# Designing a minibinder for an RNA 2',3'-cyclic phosphodiesterase

Our target is an RNA 2',3'-cyclic phosphodiesterase from Methanomicrobiales.

Target sequence: MVRAFVAIDLLPSLREAFSIVQEPLRQCSGRLSIVDPELLHITLKFLGELPAEQVVRVSGELKTLKFPPFSVSITGISANNPKDPRVIWAVVEDGGKTAALAEAVGSVIAPLGFSPETRPFRPHITIARVKEYHPDIPRAIAPFYSWNGGGMPVDRILLKKSTLTPQGSIYETLTEVPL

Starting binder: SEEEGKKIAQEYFEIGVKIALAFYNKINKLAKKGLITKEQAIKRFEDRKQFVIDTFKALGLPGLNEGLKKDLLRAIGDVFDDLVDEILMKYPWN

Every structure and outcome here comes from comparing computed predictions, and nothing is measured.

## Helix 3 and the target's arginines

We begin with M89E, in the binder's helix 3, where the methionine rests against target V87, W89 and H124. Carrying this edit, the complex is predicted to be more stable, and the design becomes the current lead. The glutamate gives up that packing for a salt bridge to target R129 and a backbone hydrogen bond with target R119. Binder D85 also pairs with that R129, so matching charge is the likely benefit.

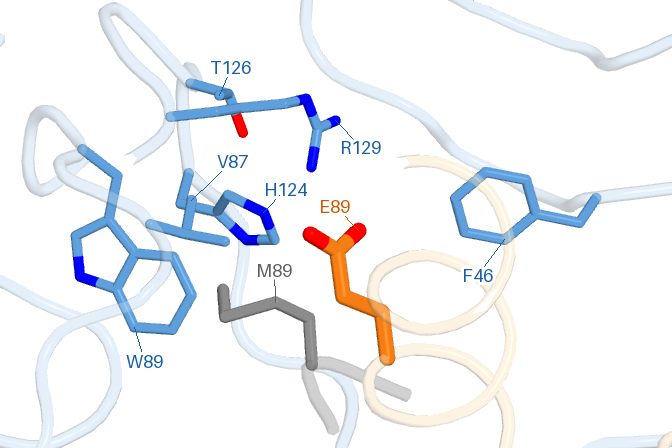
M89E near target V87, W89, H124 and R129, with the old side chain in gray, the new one in orange and target residues in blue. The close-ups each come from a single predicted structure, whose polar contacts are dashed; the discussion ignores those that don't recur across predictions.

Next come E86L and L88R. Binder E86 bridges to target R3 and lies against target F46, while binder L88 only grazes target R86. The prediction places this design far below the current lead, with no reliable pose from which to read contacts. Removing an acid and adding a base plausibly suits these arginines poorly, though we cannot separate the edits.

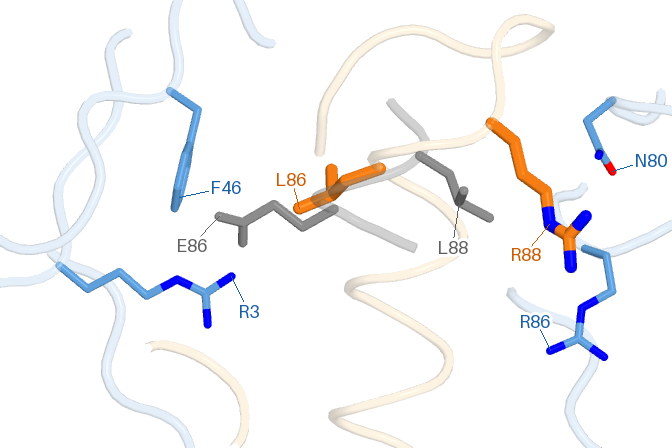
E86L and L88R with target R3, F46, N80 and R86.

## Around target P166 and the binder's tail

Now we combine K38E and A75S. Binder K38, in helix 2, has no lasting target contact, and binder A75, in helix 3, sits against target P166. Checked in silico, the pair looks like an upgrade, and both edits go forward. The glutamate hydrogen-bonds to target N80, while the serine keeps the proline contact and adds a hydrogen bond to its backbone. Either new bond could be helping.

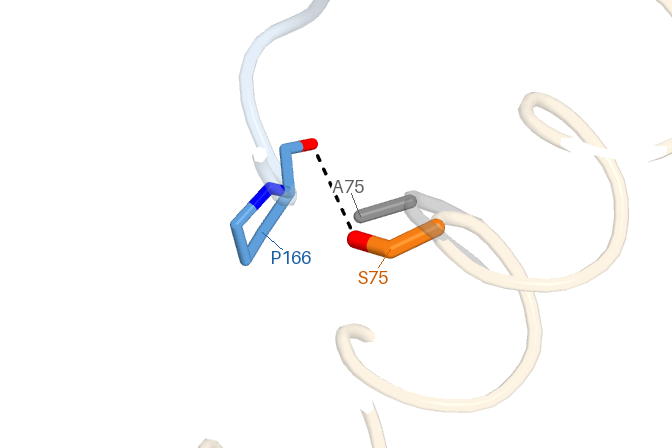
A75S beside target P166.

At the end of helix 3, we try K90Q and P92F. Binder K90 leans on target F46, and binder P92 touches target P120 and makes a backbone hydrogen bond with target R119. The modelled complex appears more stable, making this the current lead. The glutamine still touches target F46, but the phenylalanine finds no consistent partner. Binder W93 now settles against target N80, R86 and V87, while binder E38 loses its hydrogen bond. The gain may come from the repositioned tail, or from shedding a positive charge.

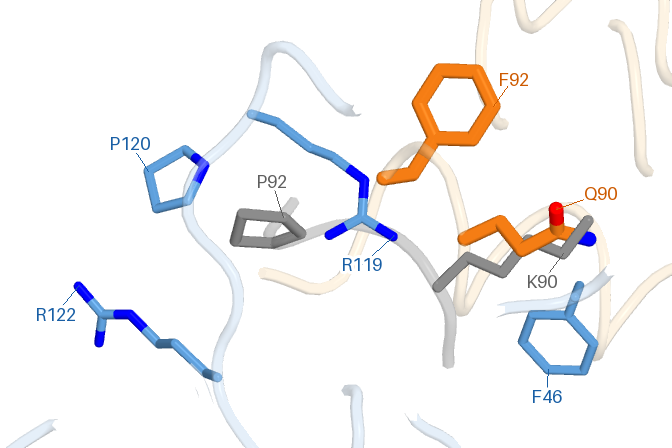
K90Q and P92F with target F46, R119, P120 and R122.

The next design carries D78Y and W93D. Binder D78, in helix 3, pairs with target R31 and touches target K131, while binder W93, in the tail loop, covers target N80, R86, V87 and W89. The prediction ranks it below the current lead. The tyrosine reduces the salt bridge to a hydrogen bond, and the aspartate touches only target W89 and R122. Losing either the charge pair or the broad ring could explain the drop.

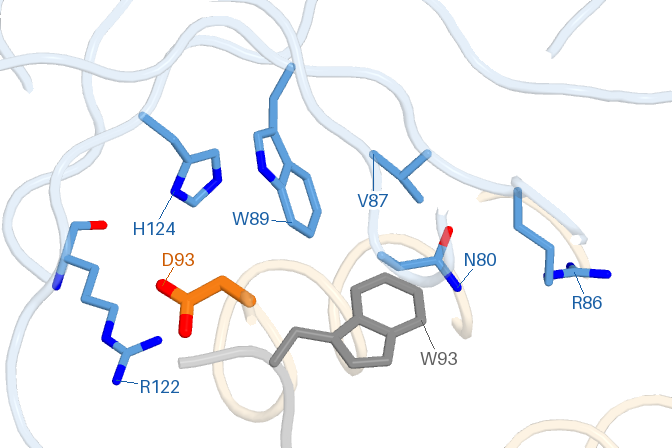
W93D among target N80, R86, V87, W89 and R122.

## The patch around target V87 and the L164 edge

Consider V84L with E89M. Binder V84 just brushes target R86, and binder E89 holds the salt bridge to target R129. In silico, this looks like a wash, so the current lead stays. The leucine leans on target R86, the methionine returns to target V87, W89 and H124, and binder N94 gains contacts with target W89 and R122. Added packing may offset the missing salt bridge.

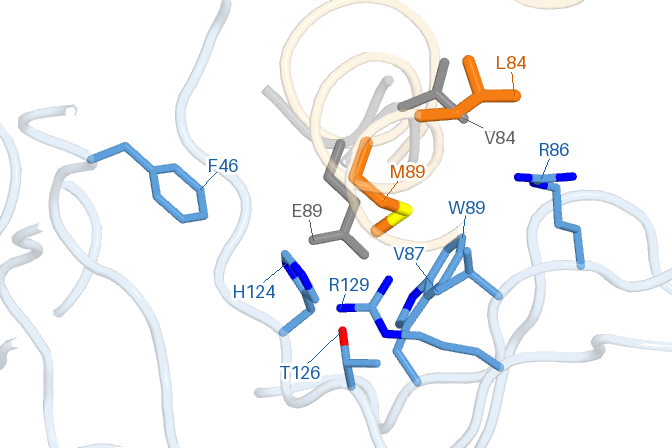
V84L and E89M with target R86, V87, W89, H124 and R129.

We turn to F13M and D82Y. Binder F13, in helix 1, lies across target L164, T165 and P166, and binder D82, in helix 3, pairs with target K131. With these edits, the predicted complex appears far less stable. The methionine reaches only target P166, and the tyrosine trades its salt bridge for packing on target R129 and L164. Binder V17 also loses target L164, suggesting that this whole hydrophobic edge is disturbed.

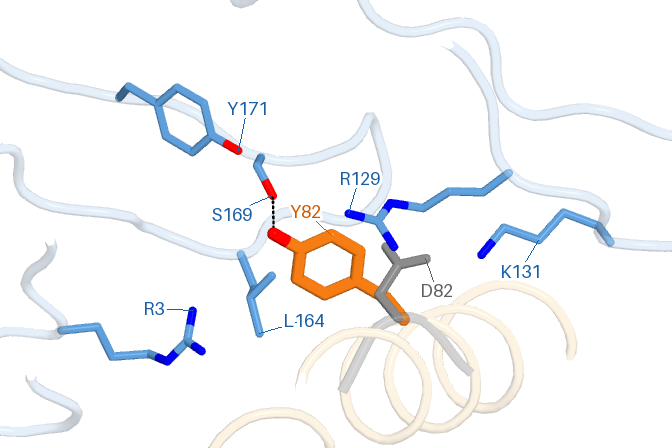
D82Y near target R129, K131 and L164.

What about Q10K and W93Y? Binder Q10 hardly meets target P166, while binder W93 spans target N80, R86, V87 and W89. The prediction puts this design about level with the current lead, which we keep. The lysine makes no regular contact. The tyrosine lets go of target R86 but keeps the other partners and hydrogen-bonds to target N80, so another aromatic ring seems able to do much the same job.

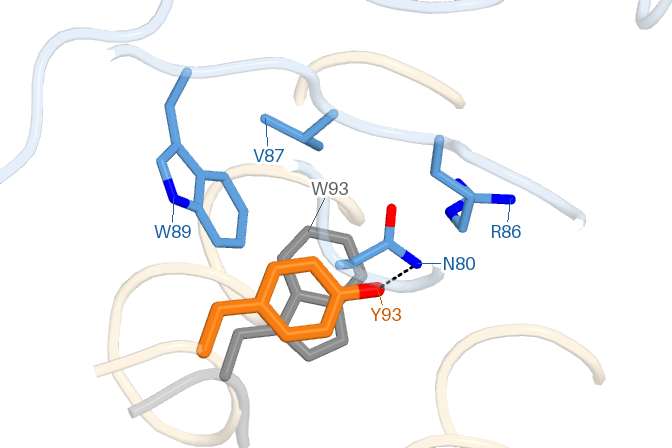
W93Y against target N80, R86, V87 and W89.

V79I and V84Y enlarge two binder valines in helix 3, which skim target L164 and R86, respectively. Checked computationally, the design looks like a downgrade. Each larger side chain now presses against its target neighbor, so the contacts do not explain the decline.

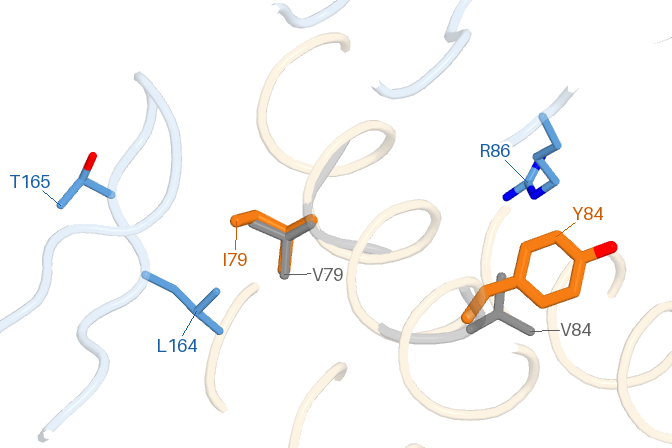
V79I and V84Y with target R86, L164 and T165.

Now E89M is paired with W93P, replacing the binder's partner for target R129 and its ring over the target V87 patch. The complex is predicted to be less stable than the current lead. The methionine packs as before, but the proline has no stable contact, and binder E86 and Q90 both leave target F46. Since E89M comes out level alongside V84L, the missing ring is a reasonable suspect, although its effect is not isolated.

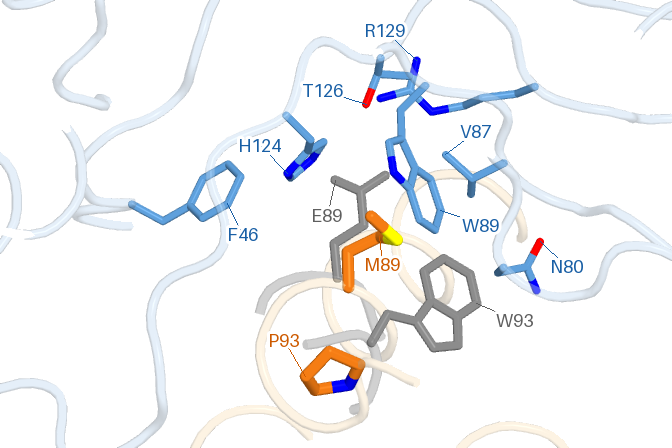
E89M and W93P with target N80, V87, W89, H124 and R129.

Next are L88V and E89R, at the binder leucine that grazes target R86 and the glutamate that pairs with target R129. The prediction places this design far below the current lead. The valine has no lasting contact, the arginine touches only target H124, and binder E86 and Q90 again lose target F46. A positive charge probably fits poorly where an acid met an arginine, though the valine may contribute.

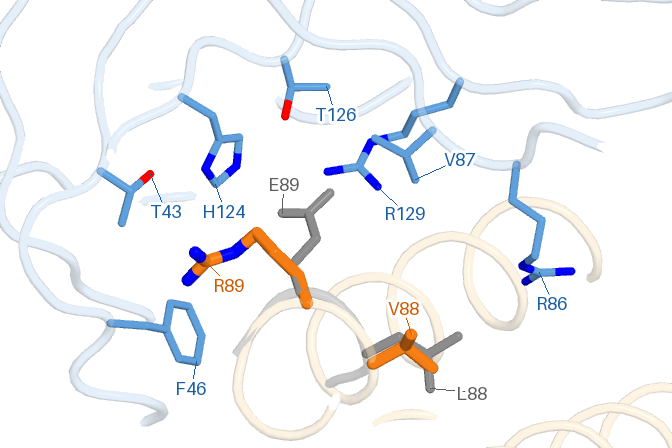
L88V and E89R with target F46, R86, H124 and R129.

## Helices 1 and 3 side by side

Here we make L21Y and E89A. Binder L21, in helix 1, nestles against target R3, E49 and L164, and binder E89 bridges to target R129. In silico, this looks like a large downgrade. The pose shifts: the tyrosine touches target R3, F46 and L164, the alanine meets target V87, W89 and H124, and binder N25 loses its hydrogen bond to target E49. The bulkier ring may displace the binder just as a salt bridge disappears.

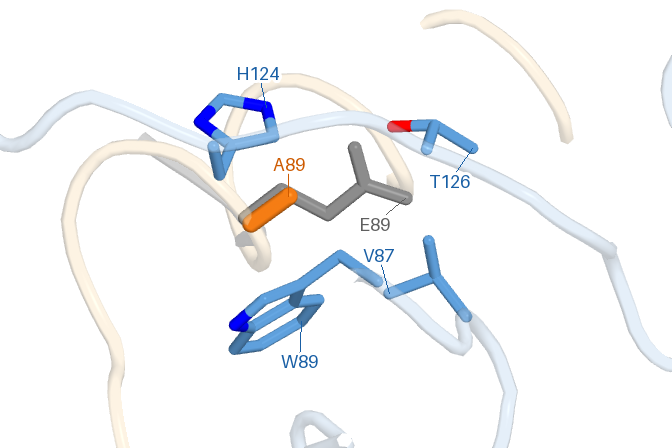
E89A near target V87, W89, H124 and T126, with the old binder laid onto the new pose.

Now take F13M alone, replacing the binder ring that lies over target L164, T165 and P166. The modelled complex appears less stable than the current lead. The methionine keeps only target P166, and binder S75 no longer packs against that proline. A broad, rigid ring evidently covers this edge better than a flexible chain. The drop is smaller than with D82Y included, suggesting that the tyrosine adds a cost of its own there.

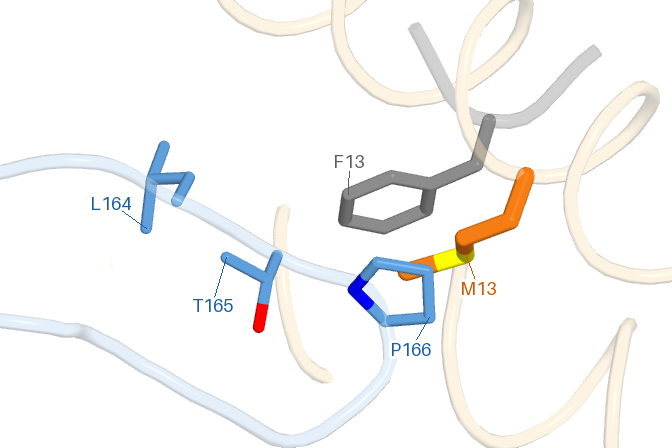
F13M against target L164, T165 and P166.

D82Y and E89Y replace the binder acids that pair with target K131 and R129. The prediction ranks this design below the current lead. The first tyrosine rests on target R129 and L164, and the second on target F46 and H124. Binder D78 and D81 take over pairing with target K131, which may cushion the change, but the rings apparently do not repay the loss of both acids.

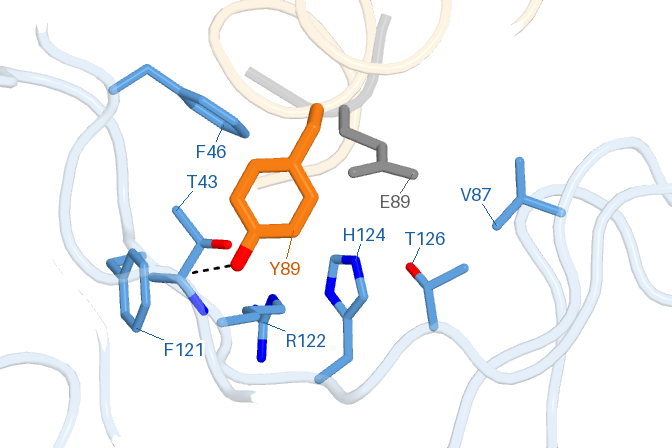
E89Y near target F46, V87, R122 and H124.

Then we have N25A and R74Q. Binder N25, in helix 1, hydrogen-bonds to target E49, while binder R74, in helix 3, sits against the like-charged target R31. Computationally, it looks like a wash, and the current lead stays. The alanine loses the bond, and the glutamine keeps its contact without the repulsion. The effects may cancel, or both may be small.

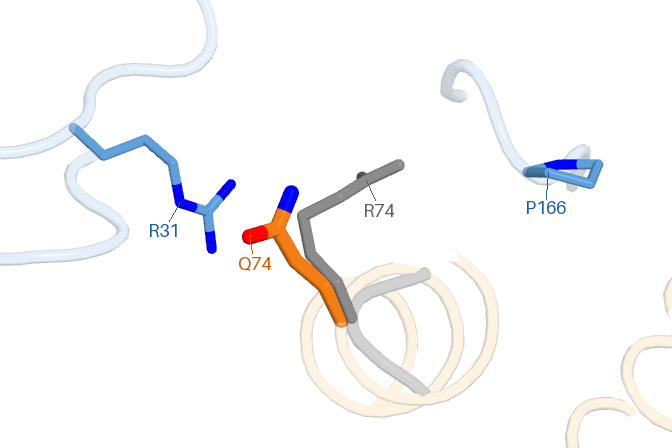
R74Q with target R31 and P166.

## Around target R86

Take V84D with E86M. Binder V84 scarcely contacts target R86, while binder E86 bridges to target R3 and touches target F46. Carrying these edits, the complex is predicted to be less stable. The aspartate gains a salt bridge to target R86, and the methionine keeps target F46 but loses target R3. Binder N25 and Q90 also lose their contacts. The new charge pair seems a poor substitute for the original.

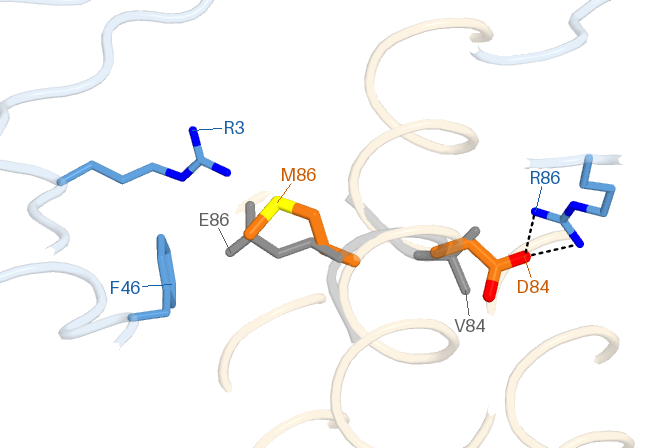
V84D and E86M with target R3, F46 and R86.

We come to D85S and L88H. Binder D85 pairs with target R86 and rests on target V87, while binder L88 brushes that same arginine. The prediction places this design below the current lead. The serine touches only target R129. The histidine hydrogen-bonds to target N80 and packs against target N80, R86 and V87, while binder W93 loses the first two of those. Competition with the tryptophan and the lost salt bridge are both plausible costs.

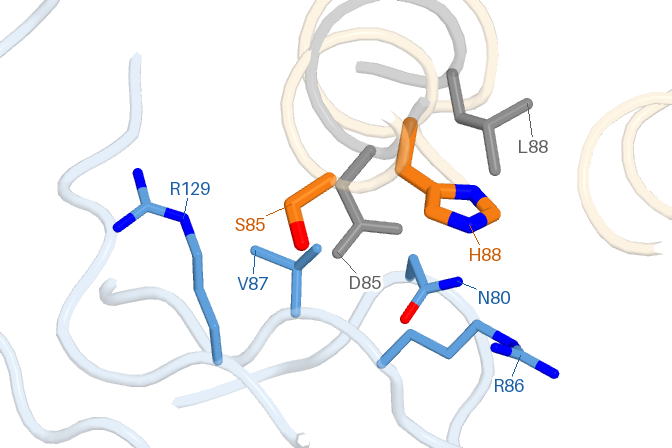
D85S and L88H with target N80, R86, V87 and R129.

## What this target wants

The best design carries M89E, K38E, A75S, K90Q and P92F. It is predicted to bind far better than the starting design, with a confidently modelled interface.

Final binder: SEEEGKKIAQEYFEIGVKIALAFYNKINKLAKKGLITEEQAIKRFEDRKQFVIDTFKALGLPGLNEGLKKDLLRSIGDVFDDLVDEILEQYFWN

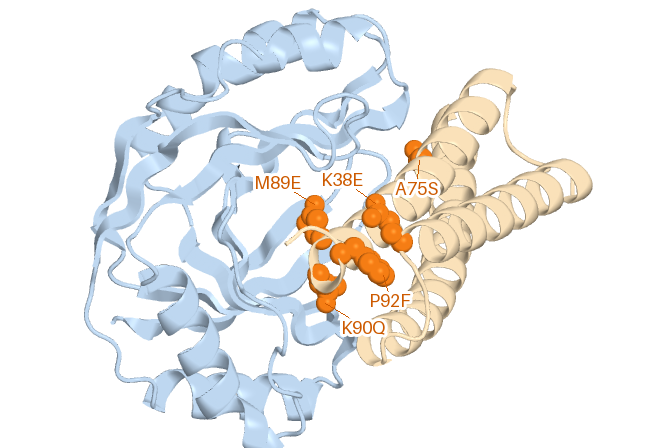
The whole final complex, with the target in pale blue, the binder in pale orange and side chains that differ from the start as orange spheres.

Above all, the predictions favor an acidic face on helix 3. Binder D78, D82, D85, E86 and E89 pair with target R31, K131, R86, R3 and R129, respectively. Only position 89 is tested alone, and there glutamate beats methionine, although methionine keeps pace when V84L accompanies it.

Around those charges, the predictions favor well-fitted packing. Binder F13 supplies a ring for target L164 to P166, with binder V17 and L21 as aliphatic neighbors. Binder position 93 suits an aromatic, tryptophan or apparently tyrosine, over target N80, V87 and W89. A small, polar binder S75 beside target P166 and a neutral binder Q90 against target F46 also fit, though each arrives with a second edit.

The predictions argue against stripping acids from helix 3, adding arginine at binder position 88 or 89, and giving up the rings at binder positions 13 and 93. Most of that evidence comes from paired edits. They also counsel against adding bulk merely to make contact, since a side chain that touches more of this target does not necessarily improve predicted binding.